The site considered here, on a (2Fe-2S) ferredoxin domain-containing protein from Pseudobdellovibrionaceae, poses a mixed chemical problem. It spans strand and helix, with carboxylates lying close to aliphatic and aromatic side chains, so a binder must cover nonpolar surface while accommodating charged groups. The binder is a 121-residue nanobody (VHH). All structures and all verdicts on binding come from prediction, none from measurement.

Target: MLKNYNPKFTKGSLFICTKCGKDFSDPKPERAEKLKSDLRSDLKEIDAHKKIRVMTSGCLGLCQKDEQTFAYYPNYGEMEMLSTSDDFKTAKSDILTYIKTKL

Starting nanobody: QVQLVESGGGLVQAGGSLRLSCAASGFTSTILGMAWYRQAPGKEREWVAAIIVSNGETRYADSVKGRFTISRDNAKNTVYLQMNSLKPEDTAVYYCNVLTRSSRGRLYTYWGQGTQVTVSA

Backbone model:
């Protein structure tokens, strides 16, 4: 028998693809983990770390050359598949700004 | 060709008001949000206010709450910042910022070149 639990994150979950960085023209195999760590810290600074949970995921089934892919799964509504720059600072800024539009 | 053009800056005495505008043109992608940032001499650029296009919600930095109002003209893709009760510490270059999403889901962030606001004592 499956049991349902109350979700801990009130808005949704965001998954950063770990494969993208490994396949960049200039490979960055730890890119997704660094983005996750920095974004979680940024969300805590604005008291949003319990609203959207940033995680990493393996391949999301999306092939985009030299782009960082992520997926957003809202608690309600349709999931979104998105991509951003292969540049770390640009990717972090774009994802954080996107998260702010979902809070 | 994507362009963000800020205007409305200038010199004003403390307690005065200014209205900044940012005209956004050349976008073929969906605009998700628009924001204002500012940078004082010798300081890091800081967020001031944002408006979320999908639901119209506005957000403000604590330092400007109650004094500044962000708004948007949907028909013109223009965002405004009404700045009231200005203080010398509001002196900065103010930058417009826009987040877009392409049809395939690619995010882009765009910055204007800025407009100077100077508040004299």

Numbering is sequential along each chain and follows no antibody scheme. The starting nanobody engages mainly through CDR3, whose G105 and L107 hydrogen-bond, backbone to backbone, with target strand residue S83. Each step mutates the incumbent, the best design so far, and is judged against it. Mutations always refer to the binder.

## Step 1: positions 105 and 106

G105S/R106E is strongly disfavored by the calculation, and no reliable pose emerges. In the incumbent, R106 lies against target S83 and T84 and forms a salt bridge with E67. Glutamate would set like charges together, while serine may restrict the backbone conformation that G105 uses to reach the strand.

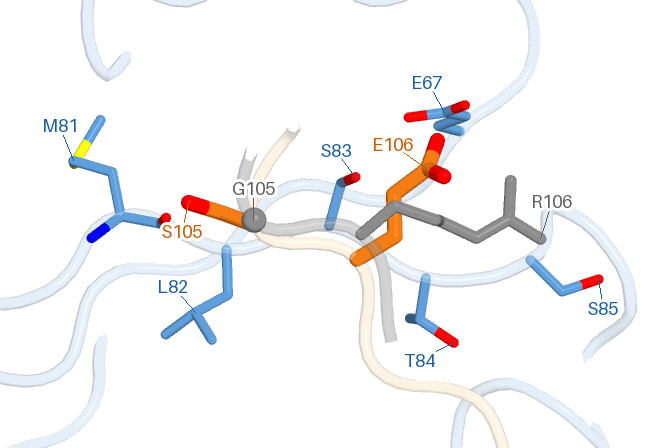
G105S/R106E overlaid on the incumbent's pose near target E67, S83 and T84, with old side chains gray, new ones orange and target residues blue. Here and below, any dashes link polar atoms that lie close in one sampled model; the description keeps to bonds found in a majority of the models.

## Step 2: positions 101 and 109

The calculation strongly disfavors R101T/T109V, leaving its placement uncertain. Binder R101 pairs with target E80 and rests on L82, while binder T109 hydrogen-bonds to target D94. Threonine lacks arginine's reach and charge, and valine has no hydroxyl, so both polar links are probably lost.

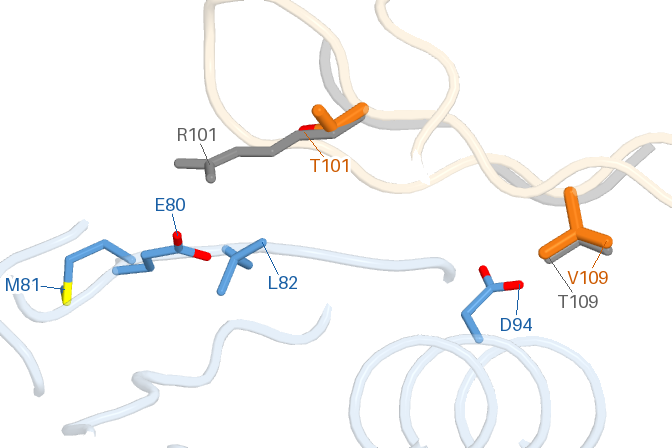
R101T/T109V overlaid on the incumbent's pose near target E80, L82 and D94.

## Step 3: positions 101 and 109 again

R101T/T109I is also heavily disfavored and yields no dependable model. Isoleucine adds bulk but still offers target D94 no donor. Because R101T recurs, it could account for both results by itself.

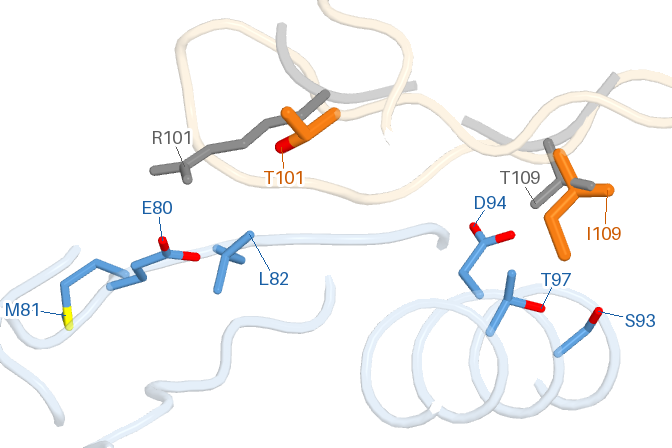
R101T/T109I overlaid on the incumbent's pose near target E80, L82 and D94.

## Step 4: positions 107 and 109

L107F/T109S is disfavored by a wide margin, with the pose unresolved. Binder L107 nestles among target F70, L82, D94 and Y98, where a rigid ring may fit poorly. Serine keeps a hydroxyl, which makes phenylalanine the likelier cause, although neither is tested alone.

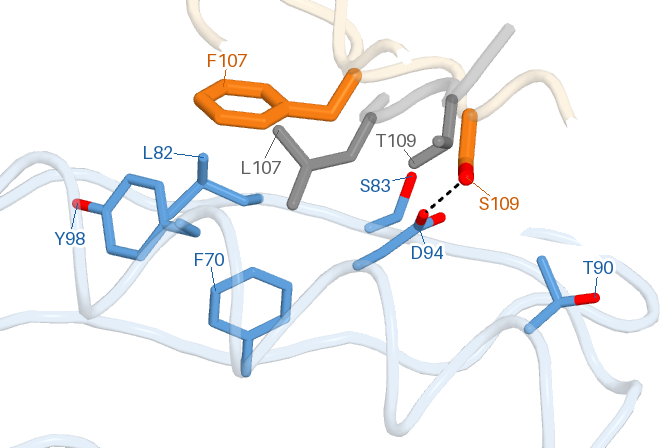
L107F/T109S with target F70, L82, D94 and Y98.

## Step 5: positions 32 and 99

For L32R/L99I the calculation is strongly unfavorable and finds no trustworthy arrangement. CDR1 residue L32 only grazes target Y98 and T101, whereas CDR3 residue L99 lies against target T97 and Y98. Isoleucine's branch near the backbone may spoil that fit, or arginine may crowd the helix.

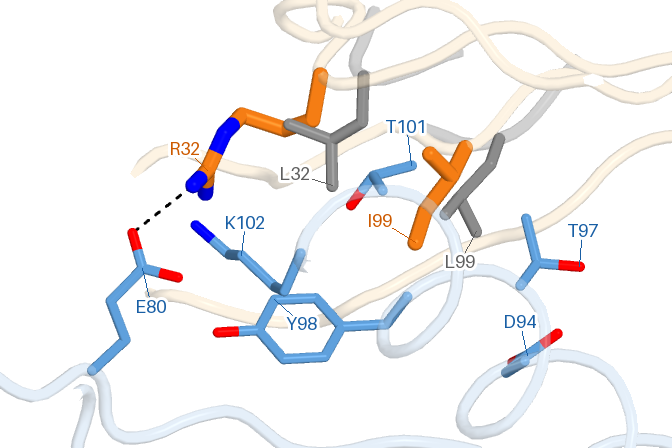
L32R/L99I with target T97, Y98 and T101.

## Step 6: positions 101 and 104

R101Y/R104N is sharply disfavored, and its docking is uncertain. The mutations remove two positive charges, one paired with target E80 and the other, R104, with target E67. R104 also hydrogen-bonds to target Q64. Neutral replacements presumably complement this acidic surface less well.

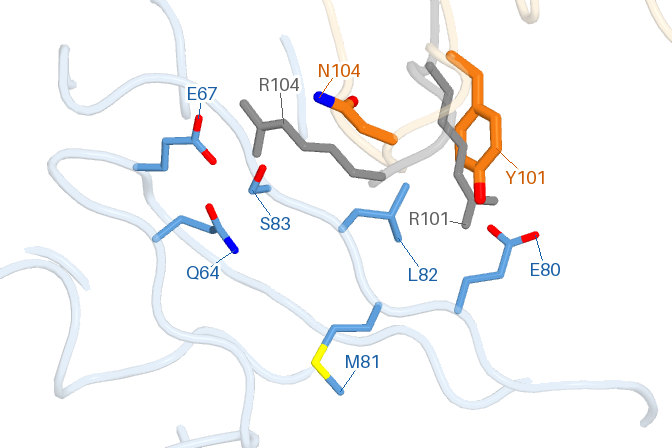
R101Y/R104N with target Q64, E67 and E80.

## Step 7: positions 101 and 108

The calculation weighs heavily against R101T/Y108L, which cannot be placed reliably. Binder Y108 makes only marginal contact with target D94, so suspicion falls mainly on removing the salt bridge to target E80.

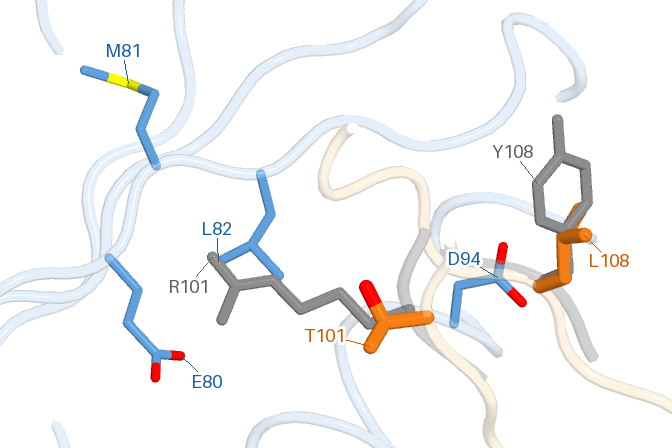
R101T/Y108L with target E80, L82 and D94.

## Step 8: positions 99 and 107

L99Y/L107Q is strongly disfavored, without a credible pose. Both binder leucines cover target Y98. Glutamine would bring an amide into largely nonpolar surroundings, and tyrosine adds a ring and a hydroxyl that may need a partner.

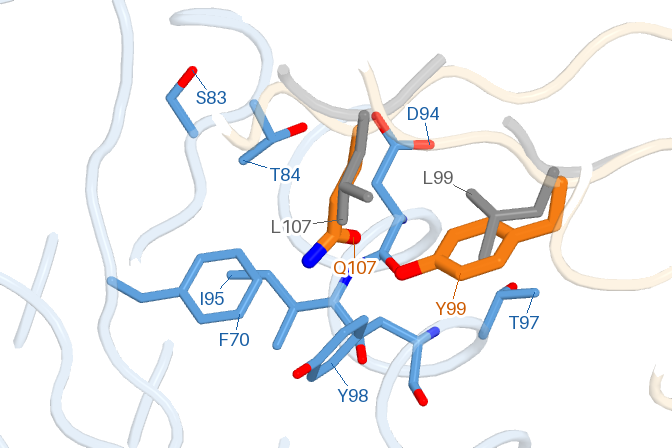
L99Y/L107Q overlaid on the incumbent's pose near target F70, T97 and Y98.

## Step 9: positions 101 and 107

With R101Y/L107M, the design is markedly disfavored and its position poorly defined. Methionine preserves hydrophobicity beside target F70, but tyrosine gives up the charge facing target E80, so tolerance for methionine itself remains unknown.

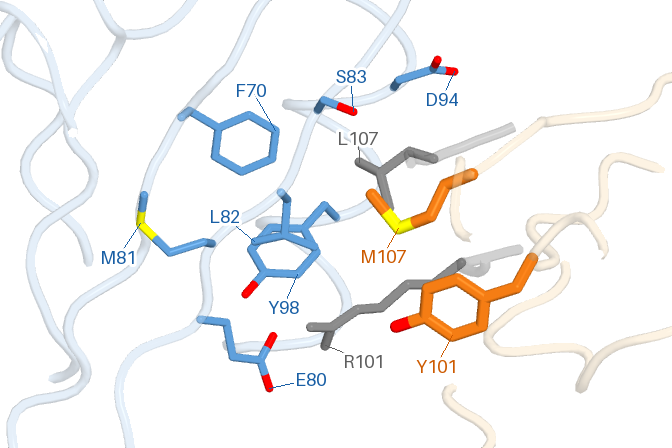
R101Y/L107M overlaid on the incumbent's pose near target F70, E80 and L82.

## Step 10: positions 99 and 108

L99F/Y108K is strongly favored by the calculation and becomes the incumbent. F99 retains leucine's contacts with target T97 and Y98 and extends to D94, suggesting that the ring covers the helix more fully. K108 makes no persistent contact, though its charge may suit the acidic neighborhood. Elsewhere, CDR2 residue R59 gains a hydrogen bond to the backbone of target K100. The benefit belongs to the pair of mutations.

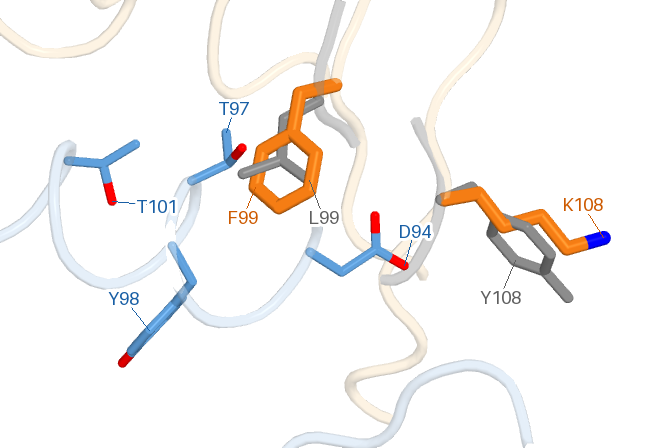
L99F/Y108K with target D94, T97 and Y98.

## Step 11: positions 33 and 101

The calculation favors G33E/R101K, and both mutations are carried forward. Lysine keeps the salt bridge to target E80 and the contact with L82, so arginine's guanidinium is not required. In CDR1, E33 brushes target T97 and T101, where glycine had no lasting contact. These small differences do not clearly explain the gain.

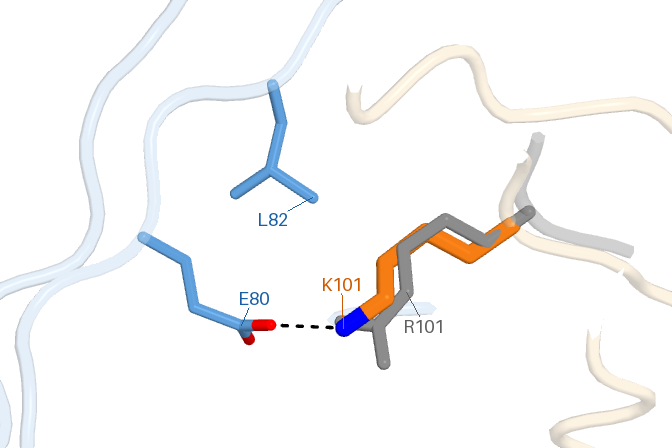
R101K with target E80 and L82.

## Step 12: positions 33 and 109

E33Q/T109N is favored and replaces the incumbent. Q33 remains in light contact with target T97 and T101, and N109 takes over threonine's hydrogen bond to target D94. With contacts unchanged, the cause is unclear: shedding a negative charge may help, or the amide may meet the carboxylate better.

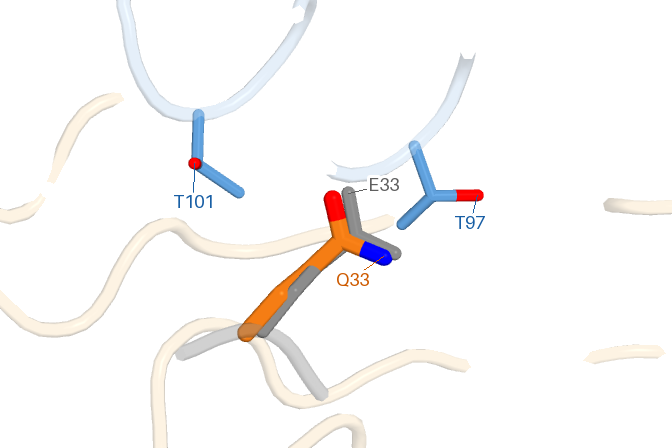
E33Q with target T97 and T101.

## Step 13: positions 32 and 106

L32H/R106W is heavily disfavored, and the model settles on no clear pose. Tryptophan could cover target S83 and T84 but cannot reproduce the salt bridge to E67. That loss seems more consequential than altering the peripheral binder L32.

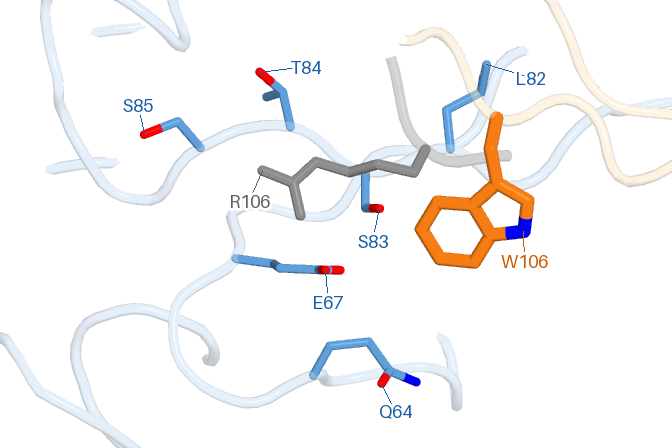
R106W overlaid on the incumbent's pose near target E67, S83 and T84.

## Step 14: positions 57 and 107

The calculation strongly disfavors E57S/L107R and cannot position it with confidence. CDR2 residue E57 merely skims target L103. The likelier difficulty is arginine's charge among target F70, L82 and Y98, even with D94 nearby.

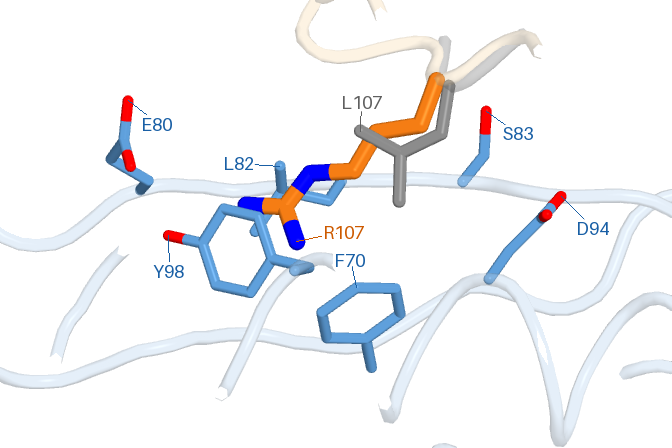
L107R overlaid on the incumbent's pose near target F70, L82, D94 and Y98.

## Step 15: positions 33 and 107

Q33D/L107I is disfavored by a large margin. I107 keeps the backbone bond to target S83 and contacts with F70, D94 and Y98, but exchanges L82 for T84. D33 grazes only target T101. Binder F99 shifts from target D94 toward T101, which binder I52 no longer covers. Either the altered branching or the new charge may unsettle the fit along the helix.

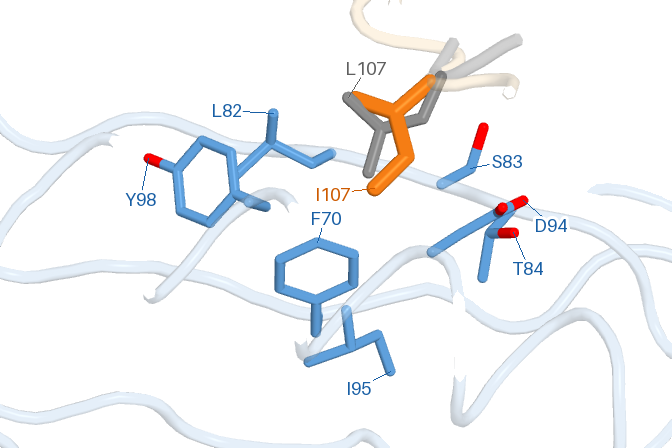
L107I with target F70, L82, T84 and Y98.

## Step 16: positions 99 and 101

F99Y/K101E proves strongly disfavored, with no reliable geometry. Glutamate would turn attraction to target E80 into repulsion. That alone could suffice, leaving the effect of tyrosine's hydroxyl near the target helix uncertain.

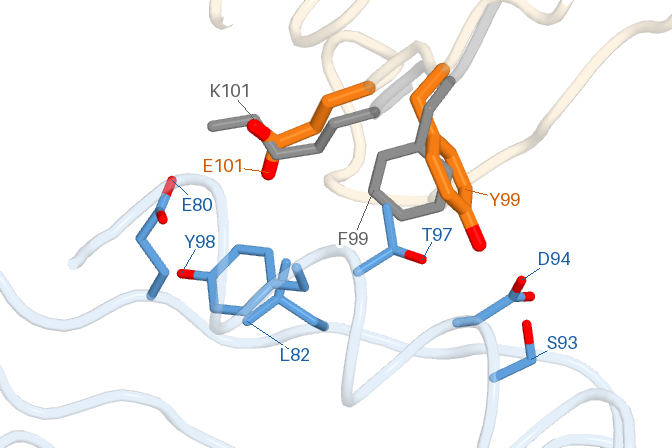
F99Y/K101E overlaid on the incumbent's pose near target E80, D94 and Y98.

## Step 17: positions 33 and 99

The calculation comes down firmly against Q33A/F99L, by a large margin. Leucine keeps only target Y98 of phenylalanine's three partners, while A33 settles against target T101. Binder R59 moves its hydrogen bond from the backbone of target K100 to that of L103, and binder W47 and N109 gain contact with target K100 and T97, respectively. This rearrangement apparently fails to compensate, consistent with a preference for phenylalanine.

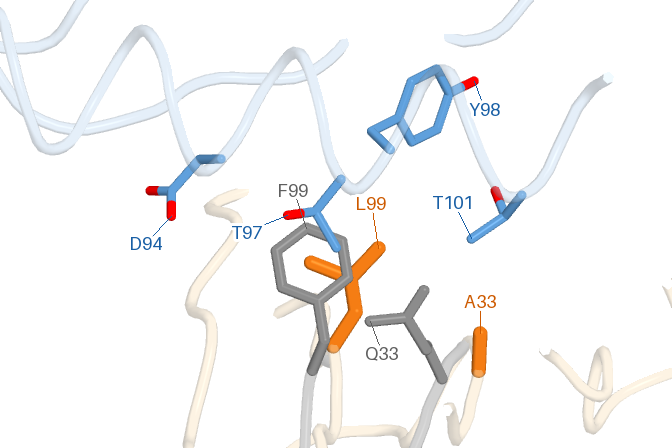
Q33A/F99L with target D94, T97, Y98 and T101.

## Step 18: positions 101 and 106

K101A/R106Y is strongly disfavored. A101 loses both target E80 and L82. Y106 still lies against target E67, S83 and T84 but forms no salt bridge, suggesting that covering this surface does not make up for losing the two ion pairs.

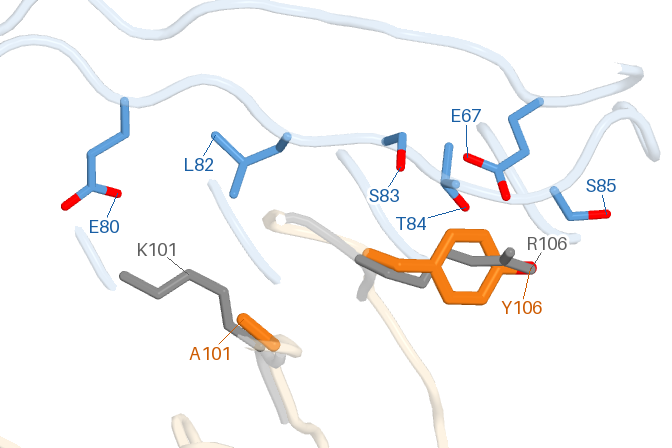
K101A/R106Y with target E67, E80, L82 and T84.

## Step 19: positions 52 and 107

I52L/L107Q is greatly disfavored and lacks a dependable pose. CDR2 residue I52 rests on target T101, and leucine changes only its shape. As in step 8, a polar glutamine beside target F70 and Y98 is the more plausible liability.

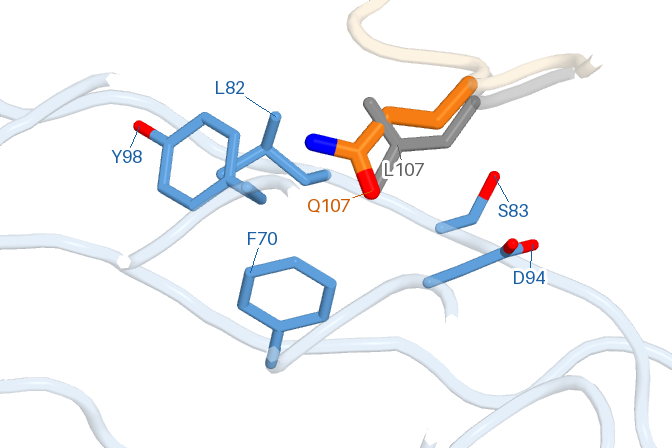
L107Q overlaid on the incumbent's pose near target F70, L82 and Y98.

## What the target wants

The best design is that of step 12, carrying G33Q/L99F/R101K/Y108K/T109N. The calculation strongly favors it over the start and models its interface with confidence.

Final nanobody: QVQLVESGGGLVQAGGSLRLSCAASGFTSTILQMAWYRQAPGKEREWVAAIIVSNGETRYADSVKGRFTISRDNAKNTVYLQMNSLKPEDTAVYYCNVFTKSSRGRLKNYWGQGTQVTVSA

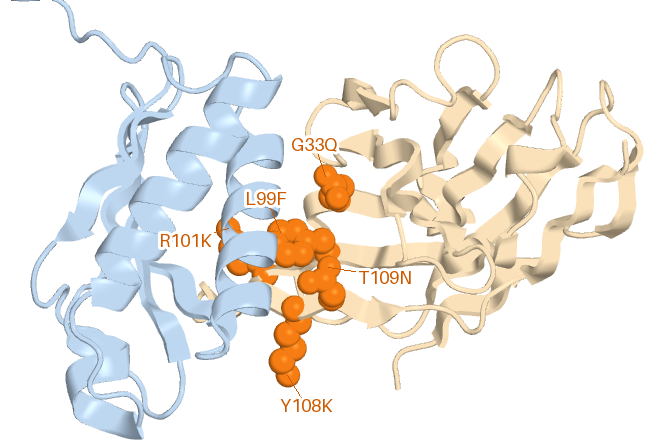
The final complex, with the target pale blue, the binder pale orange and side chains that differ from the start as orange spheres.

The predictions favor a CDR3 that bonds to the backbone of target S83 through G105 and L107, with a nonpolar core flanked by positive charges. The core calls for leucine at binder 107, among target F70, L82 and Y98, and phenylalanine at binder 99, along target D94, T97 and Y98. Long basic side chains suit the carboxylates: lysine or arginine at binder 101 for target E80, and arginines at 104 and 106 for target E67. A donor at binder 109, asparagine in the best design, serves target D94. In CDR2, I52 and R59 support the interface at target T101 and K100.

The predictions argue against neutral or acidic residues at binder 101 and 106, nonpolar ones at 109, and changes in shape or polarity at 107. Since every step pairs two mutations, these single-position preferences remain inferences.